# Swapping side chains on a minibinder for a DjlA domain protein

The target was a co-chaperone DjlA N-terminal domain-containing protein from Kordiimonadales.

Target sequence, possibly one domain of that protein: MSLSVVEDATLKTLAVMTHADTNIRQVEVEKVQEIMKEELGVEVTSAEVRVAARYEFIEDRAIGKFLKSVVKKLSDDDKRLIMRSLIKVVKADDRTAEGEGQMFNEVAAALGLTPADIISL

Starting binder: QSEAIRELKNSLYFVIYLFIILLEKIKGESQEVQERIIEEVLKIFKKAFKKAVKDVKDEDDDEEDEEEIEELEEEFIEFVKHVREYVRRKQ

Predicted structure:
Amino acid sequence: MSLSVVEDATLKTLAVMTHADTNIRQVEVEKVQEIMKEELGVEVTSAEVRVAARYEFIEDRAIGKFLKSVVKKLSDDDKRLIMRSLIKVVKADDRTAEGEGQMFNEVAAALGLTPADIISL
Amino acid sequence: QSEAIRELKNSLYFVIYLFIILLEKIKGESQEVQERIIEEVLKIFKKAFKKAVKDVKDEDDDEEDEEEIEELEEEFIEFVKHVREYVRRKQ
């Protein structure tokens, strides 16, 4: 795996958010790829996005547990980058997933970001 | 830390999510309309948050929990301030 800790965490967070209640669509894969390039300067393949979105290791809101497991390796700037990237997914989403808000909350909490921190991004 | 406080904290984060969606949906309106909509929604959430805090305080007599509730109240005040600044900055 050639991705750094922050790159891997960002990819997983974005892919899981776009796949919260359905199979990930190609347009959603492309949005994740776009954001990864914009925010981190990395190109990820469609296969890498789809693997990151695989639900079996994240199914019980495991994204929060995953992020808590790596958070001490993330700088404050890394945490802001992950959250800013996630907000881009939320703003671009043309459909509302039932678990999307809860998943958003789990990510914010795992990264230790306050409500004020998030709205200032 | 009680379950009621945890639920109050989760509710506060959910309000953030709702505001992100709202700001995106109204971004095409004039600055004046955006400010009016945001202020009306903030009034509703402020009233609801104050009620929720009161209910938790009435159920929870623990002094340690009172400190955490005060922190959440301060987080809510800071959130409201930042939402208002965000709307004004988008001129």

Every structure and binding outcome here was predicted by modelling the two proteins together, and none was measured.

Step 1. The model said that swapping Y13M into the binder's first helix and E78L into its third left binding about the same. Neither version could be placed reliably on the target, so no contacts explained the result. The starting design remained the template, the best design so far and the base for further swaps.

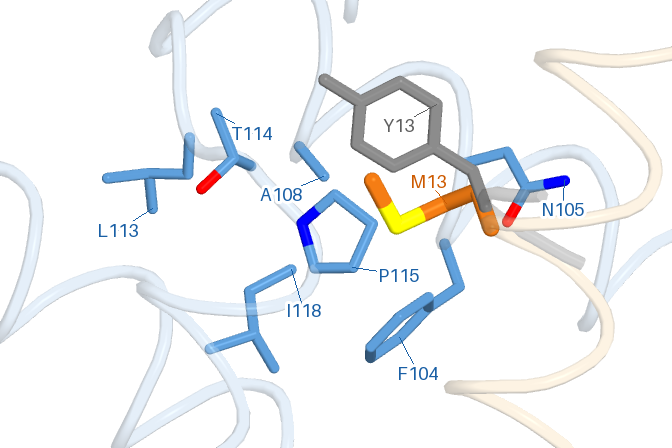
Y13M near target residues N105, A108 and P115, with the old side chain in gray, the new one in orange and the target's residues in blue. These views use one predicted model apiece and draw its polar contacts as dashes; the text goes by what most predictions agree on, which may be fewer bonds.

Step 2. When Y13H and Y17W were applied to helix 1, predicted binding went down. Both positions stayed aromatic, but without a trustworthy pose the loss could not be traced to either ring.

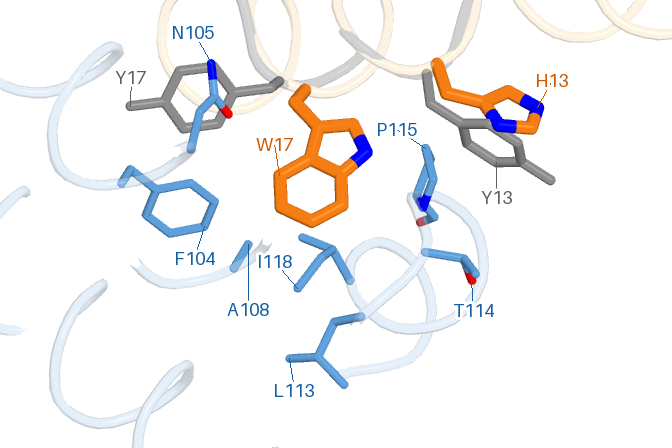
Y13H and Y17W near target residues F104, N105 and P115, with the old binder laid onto the new pose.

Step 3. Y13S with V83Y versus the template: the predicted advantage went to the template. The pair removed a ring from helix 1 and added one to helix 3, and the binder's placement stayed uncertain.

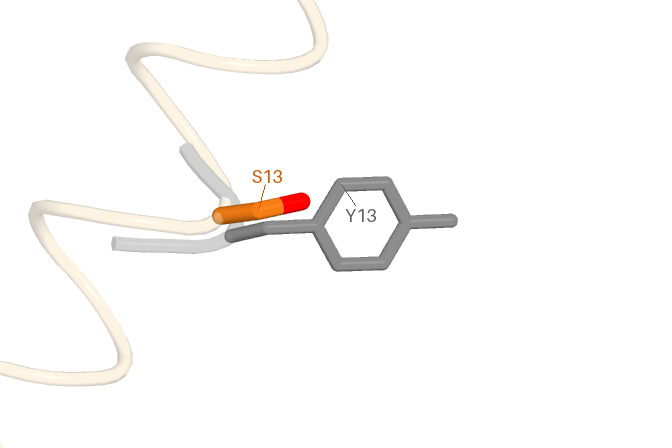
Y13S, with the old binder laid onto the new pose and no target residue close enough to draw.

Step 4. According to the model, F14V with Y17L weakened the interface. Two aromatic side chains on helix 1 became smaller aliphatic ones, though there were no dependable contacts to compare.

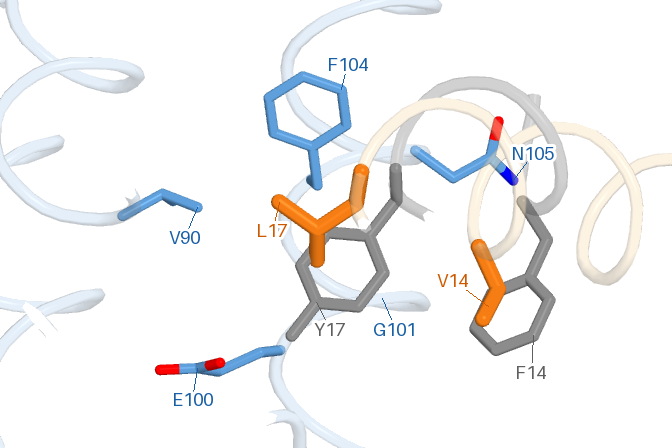
F14V and Y17L near target residues V90, E100, G101 and F104.

Step 5. With N10H in helix 1, expected binding stayed about flat. Trading an amide for an imidazole ring kept the position polar and left the pose unresolved.

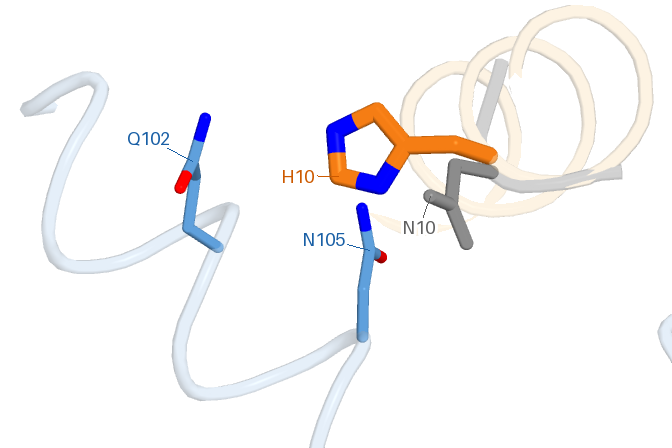
N10H beside target residues Q102 and N105.

Step 6. Y17H with I20L against the template: the template came out ahead in predicted binding. A smaller ring and a differently branched hydrophobic side chain again gave no reliable complex to interpret.

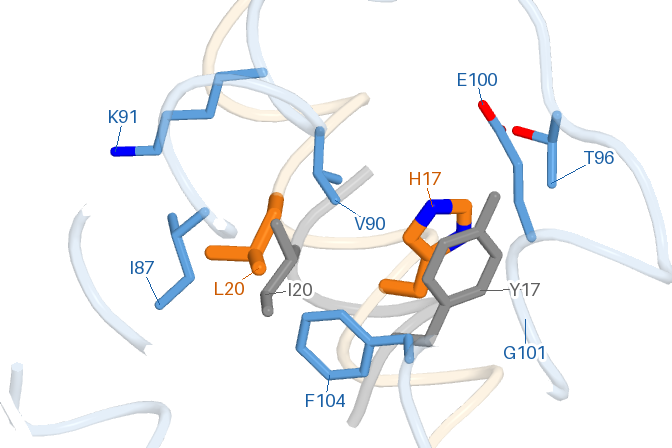
Y17H and I20L near target residues I87, V90, K91 and F104.

Step 7. The model said N10T with Y13N weakened the interface. Both new side chains were small and polar, and where they sat against the target remained unclear. The starting design was still the template.

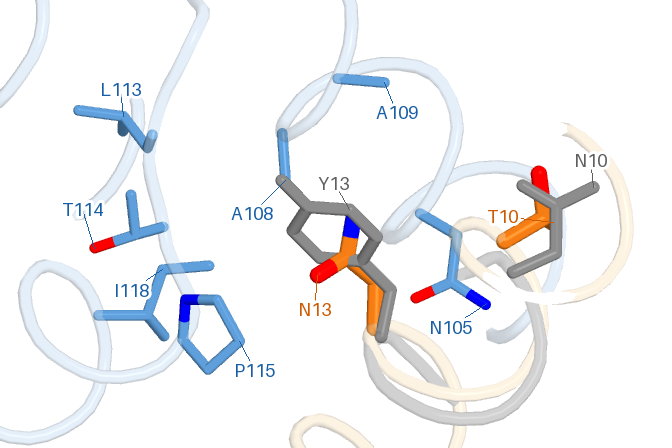
N10T and Y13N near target residues N105, A108 and L113.

Step 8. When I16V and E75Q were applied, predicted binding went up sharply, and the binder took a well-defined position for the first time. V16 on helix 1 rested against the target's P115 and I118, while Q75 on helix 3 also met P115. Valine, one carbon smaller than isoleucine, may have fitted that hydrophobic patch more easily, and neutral glutamine may have been easier to bury than glutamate. Neither swap was tried alone, so neither could claim the gain. Both entered the template.

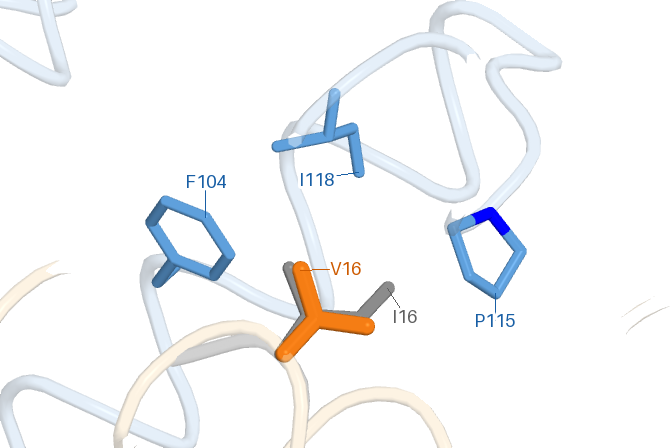
I16V beside target residues F104, P115 and I118.

Step 9. E24G with H82Y versus the new template: a large predicted advantage to the template. E24 on helix 1 had lain against the target's K91, whereas glycine made no lasting contact. On helix 3, Y82 kept the histidine's contacts with target residues A116 and I119 and added S120. The binder's Q75 and E78 also picked up the target's T114 and A116, respectively. Losing an acid beside a lysine, loosening the helix with glycine or crowding position 82 could each have outweighed those additions.

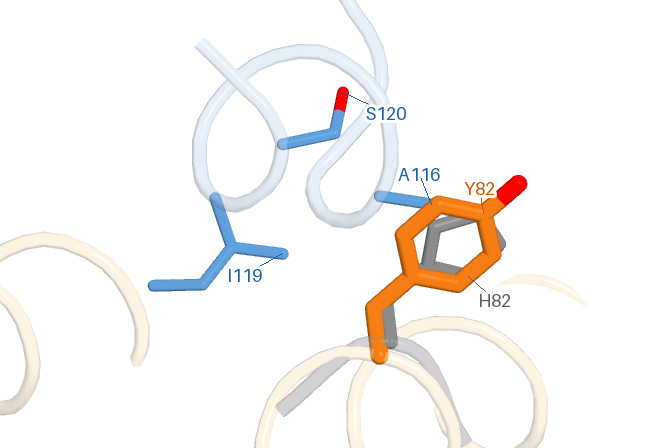
H82Y beside target residues A116, I119 and S120.

Step 10. In the model, K81P strengthened the interface. Neither lysine nor proline at this helix 3 position touched the target consistently, and the binder's V83 lost its contact with the target's I119, so the contacts did not explain the gain. Proline usually bends or breaks a helix and might have adjusted this one. It was carried into the template.

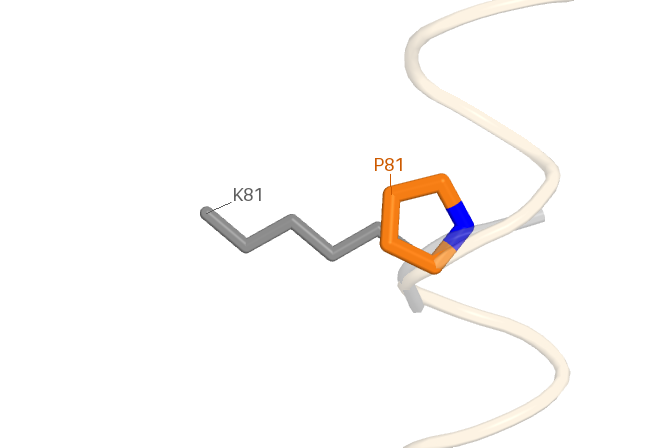
K81P, with no target residue close enough to draw.

Step 11. With E24V and H82M applied, expected binding fell steeply. V24 still touched the target's K91, and M82 reached S120 as well as A116 and I119 on the target. As in step 9, the acid at 24 and the histidine at 82 had left together. That suggested the chemistry of at least one mattered more than simply making contact.

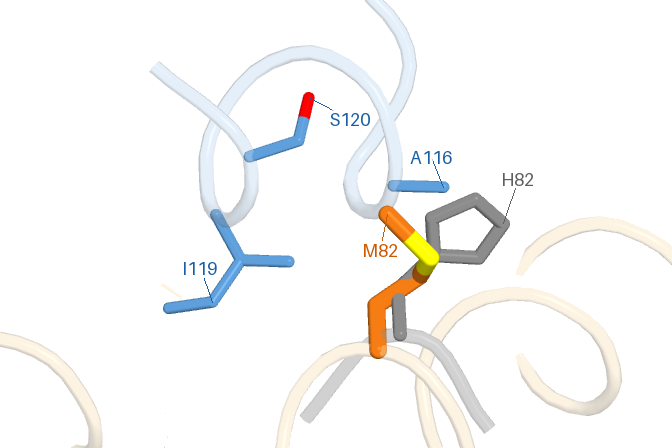
H82M beside target residues A116, I119 and S120.

Step 12. Y13F with F79L against the template: the prediction favored the template by a wide margin. F13 stayed against target residues N105, A108, P115 and I118 but lost tyrosine's contact with L113, including a hydrogen bond to its backbone. On helix 3, L79 met the target's P115 and I119 just as F79 had, though with a smaller, nonaromatic side chain. This step alone could not separate the two effects.

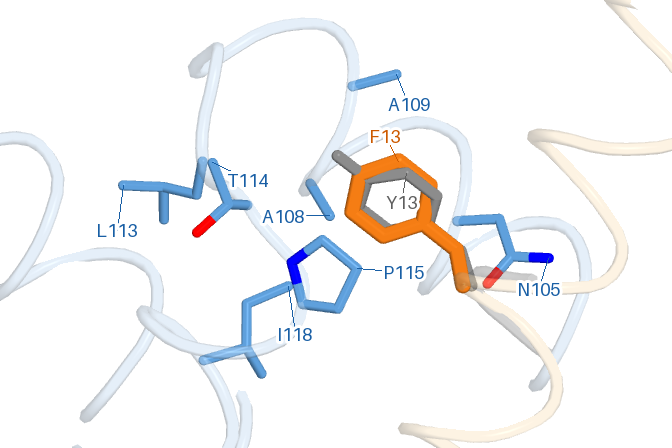
Y13F among target residues N105, A108, L113 and P115.

Step 13. The model said E63K left the interface essentially intact. This helix 3 position had no persistent contact with the target before or after, which probably explained why reversing its charge mattered so little. The template kept E63.

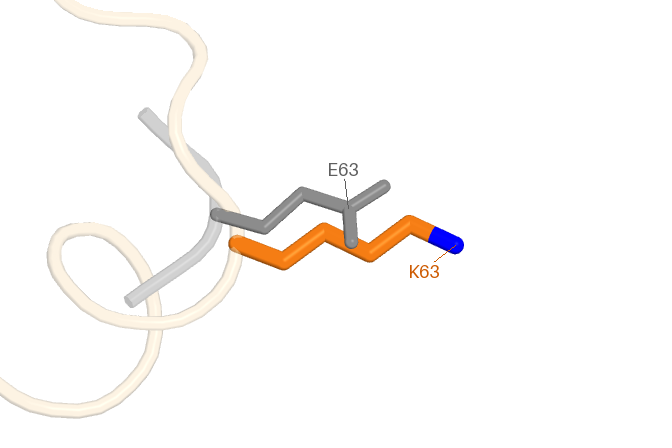
E63K, with no target residue near enough to be shown.

Step 14. When V16D and E24L were applied, predicted binding dropped heavily and the binder lost its defined pose. Aspartate put a charge where valine had nestled against the target's nonpolar P115 and I118, a plausible cause. However, leucine also removed the acid beside the target's K91, so the blame could not be assigned to one swap.

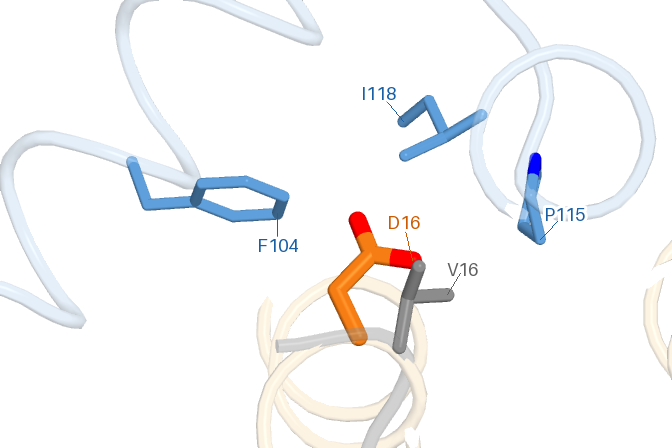
V16D near target residues F104, P115 and I118, with the variant laid onto the earlier design's pose.

Step 15. Y13F alone versus the template: roughly a tie in predicted binding, so Y13 stayed. Phenylalanine kept all of tyrosine's packing partners and added the target's T114. The hydrogen bond to the target's L113 disappeared, as did a backbone hydrogen bond between the binder's F14 and the target's N105. The hydroxyl thus seemed dispensable, which pointed to F79L, alone or in combination with Y13F, as the problem in step 12.

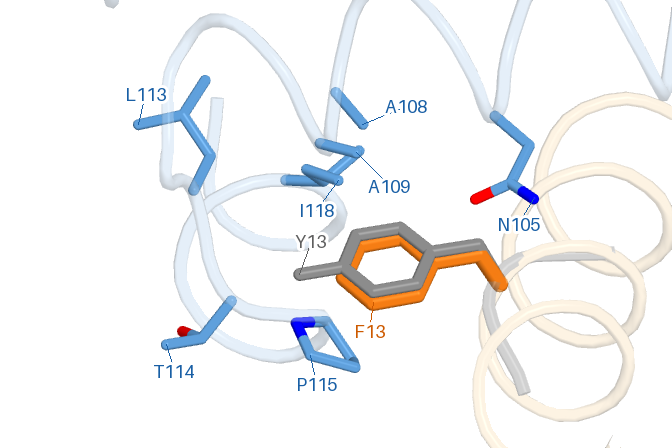
Y13F among target residues A108, L113, T114 and P115.

Step 16. By the model's account, Y17E weakened the interface. Y17 on helix 1 had covered target residues V90, E100, G101 and F104 and formed a hydrogen bond with E100. Glutamate kept only the packing against F104 and brought its negative charge close to that of E100, while the binder's F14 lost touch with the target's G101. Lost packing and charge repulsion probably both contributed.

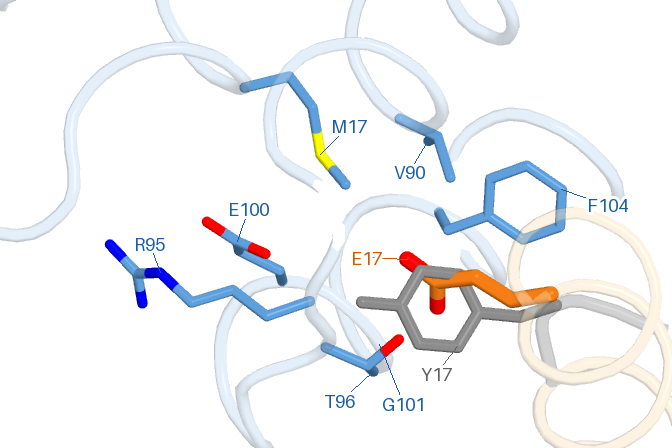
Y17E near target residues V90, E100, G101 and F104.

Step 17. With F14N and F19M applied to helix 1, predicted binding went up. F14 had leaned on the target's G101 and made a backbone hydrogen bond with its N105. N14 gave up the G101 contact and hydrogen-bonded to N105, a natural partner for an amide. Position 19 only grazed the target's I119 with either side chain. The contacts made N14 the more tempting explanation, but the swaps were not tested separately. Both were kept.

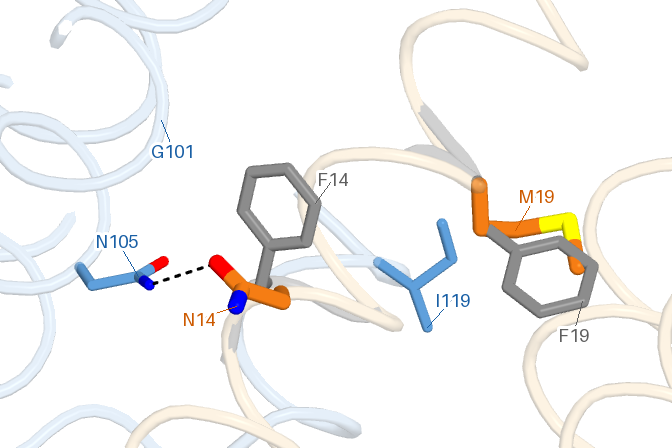
F14N and F19M with target residues G101, N105 and I119.

That variant was the best overall. It carried I16V, E75Q, K81P, F14N and F19M, had a confidently modelled interface, and was predicted to bind far better than the start.

Final binder: QSEAIRELKNSLYNVVYLMIILLEKIKGESQEVQERIIEEVLKIFKKAFKKAVKDVKDEDDDEEDEEEIEELEEQFIEFVPHVREYVRRKQ

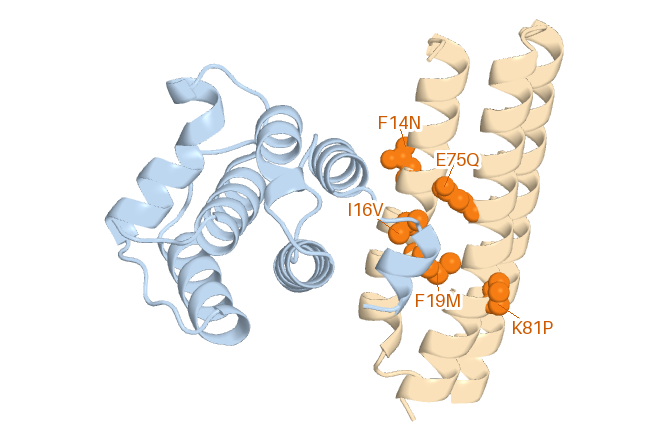
The whole final complex, with the target in pale blue, the binder in pale orange and the side chains that differ from the start as orange spheres.

What the predictions favored was a binder that covered the target's hydrophobic surface around F104, P115, I118 and I119 with helices 1 and 3. The target's P115 was a hub, surrounded by binder residues L12, Y13, V16, Q75 and F79. The preferred side chains there were a compact hydrophobic one at 16 together with a neutral amide at 75, an aromatic ring at 13 with or without its hydroxyl, and probably phenylalanine at 79. Tyrosine suited position 17, where it could both cover the target's F104 and hydrogen-bond to its E100, and the binder's I20 and L23 extended the nonpolar contact.

Around that core, the favored design was more polar. Binder residues N10 and N14 hydrogen-bonded to the target's N105, E24 and Y86 engaged the target's K91, and E78 and H82 lay against the target's A116. Proline at 81 helped without a steady contact, so it offered no general rule. The predictions argued against an acid at 17, against aspartate at 16 paired with leucine at 24, and against replacing E24 and H82 together, even when the replacements touched more of the target.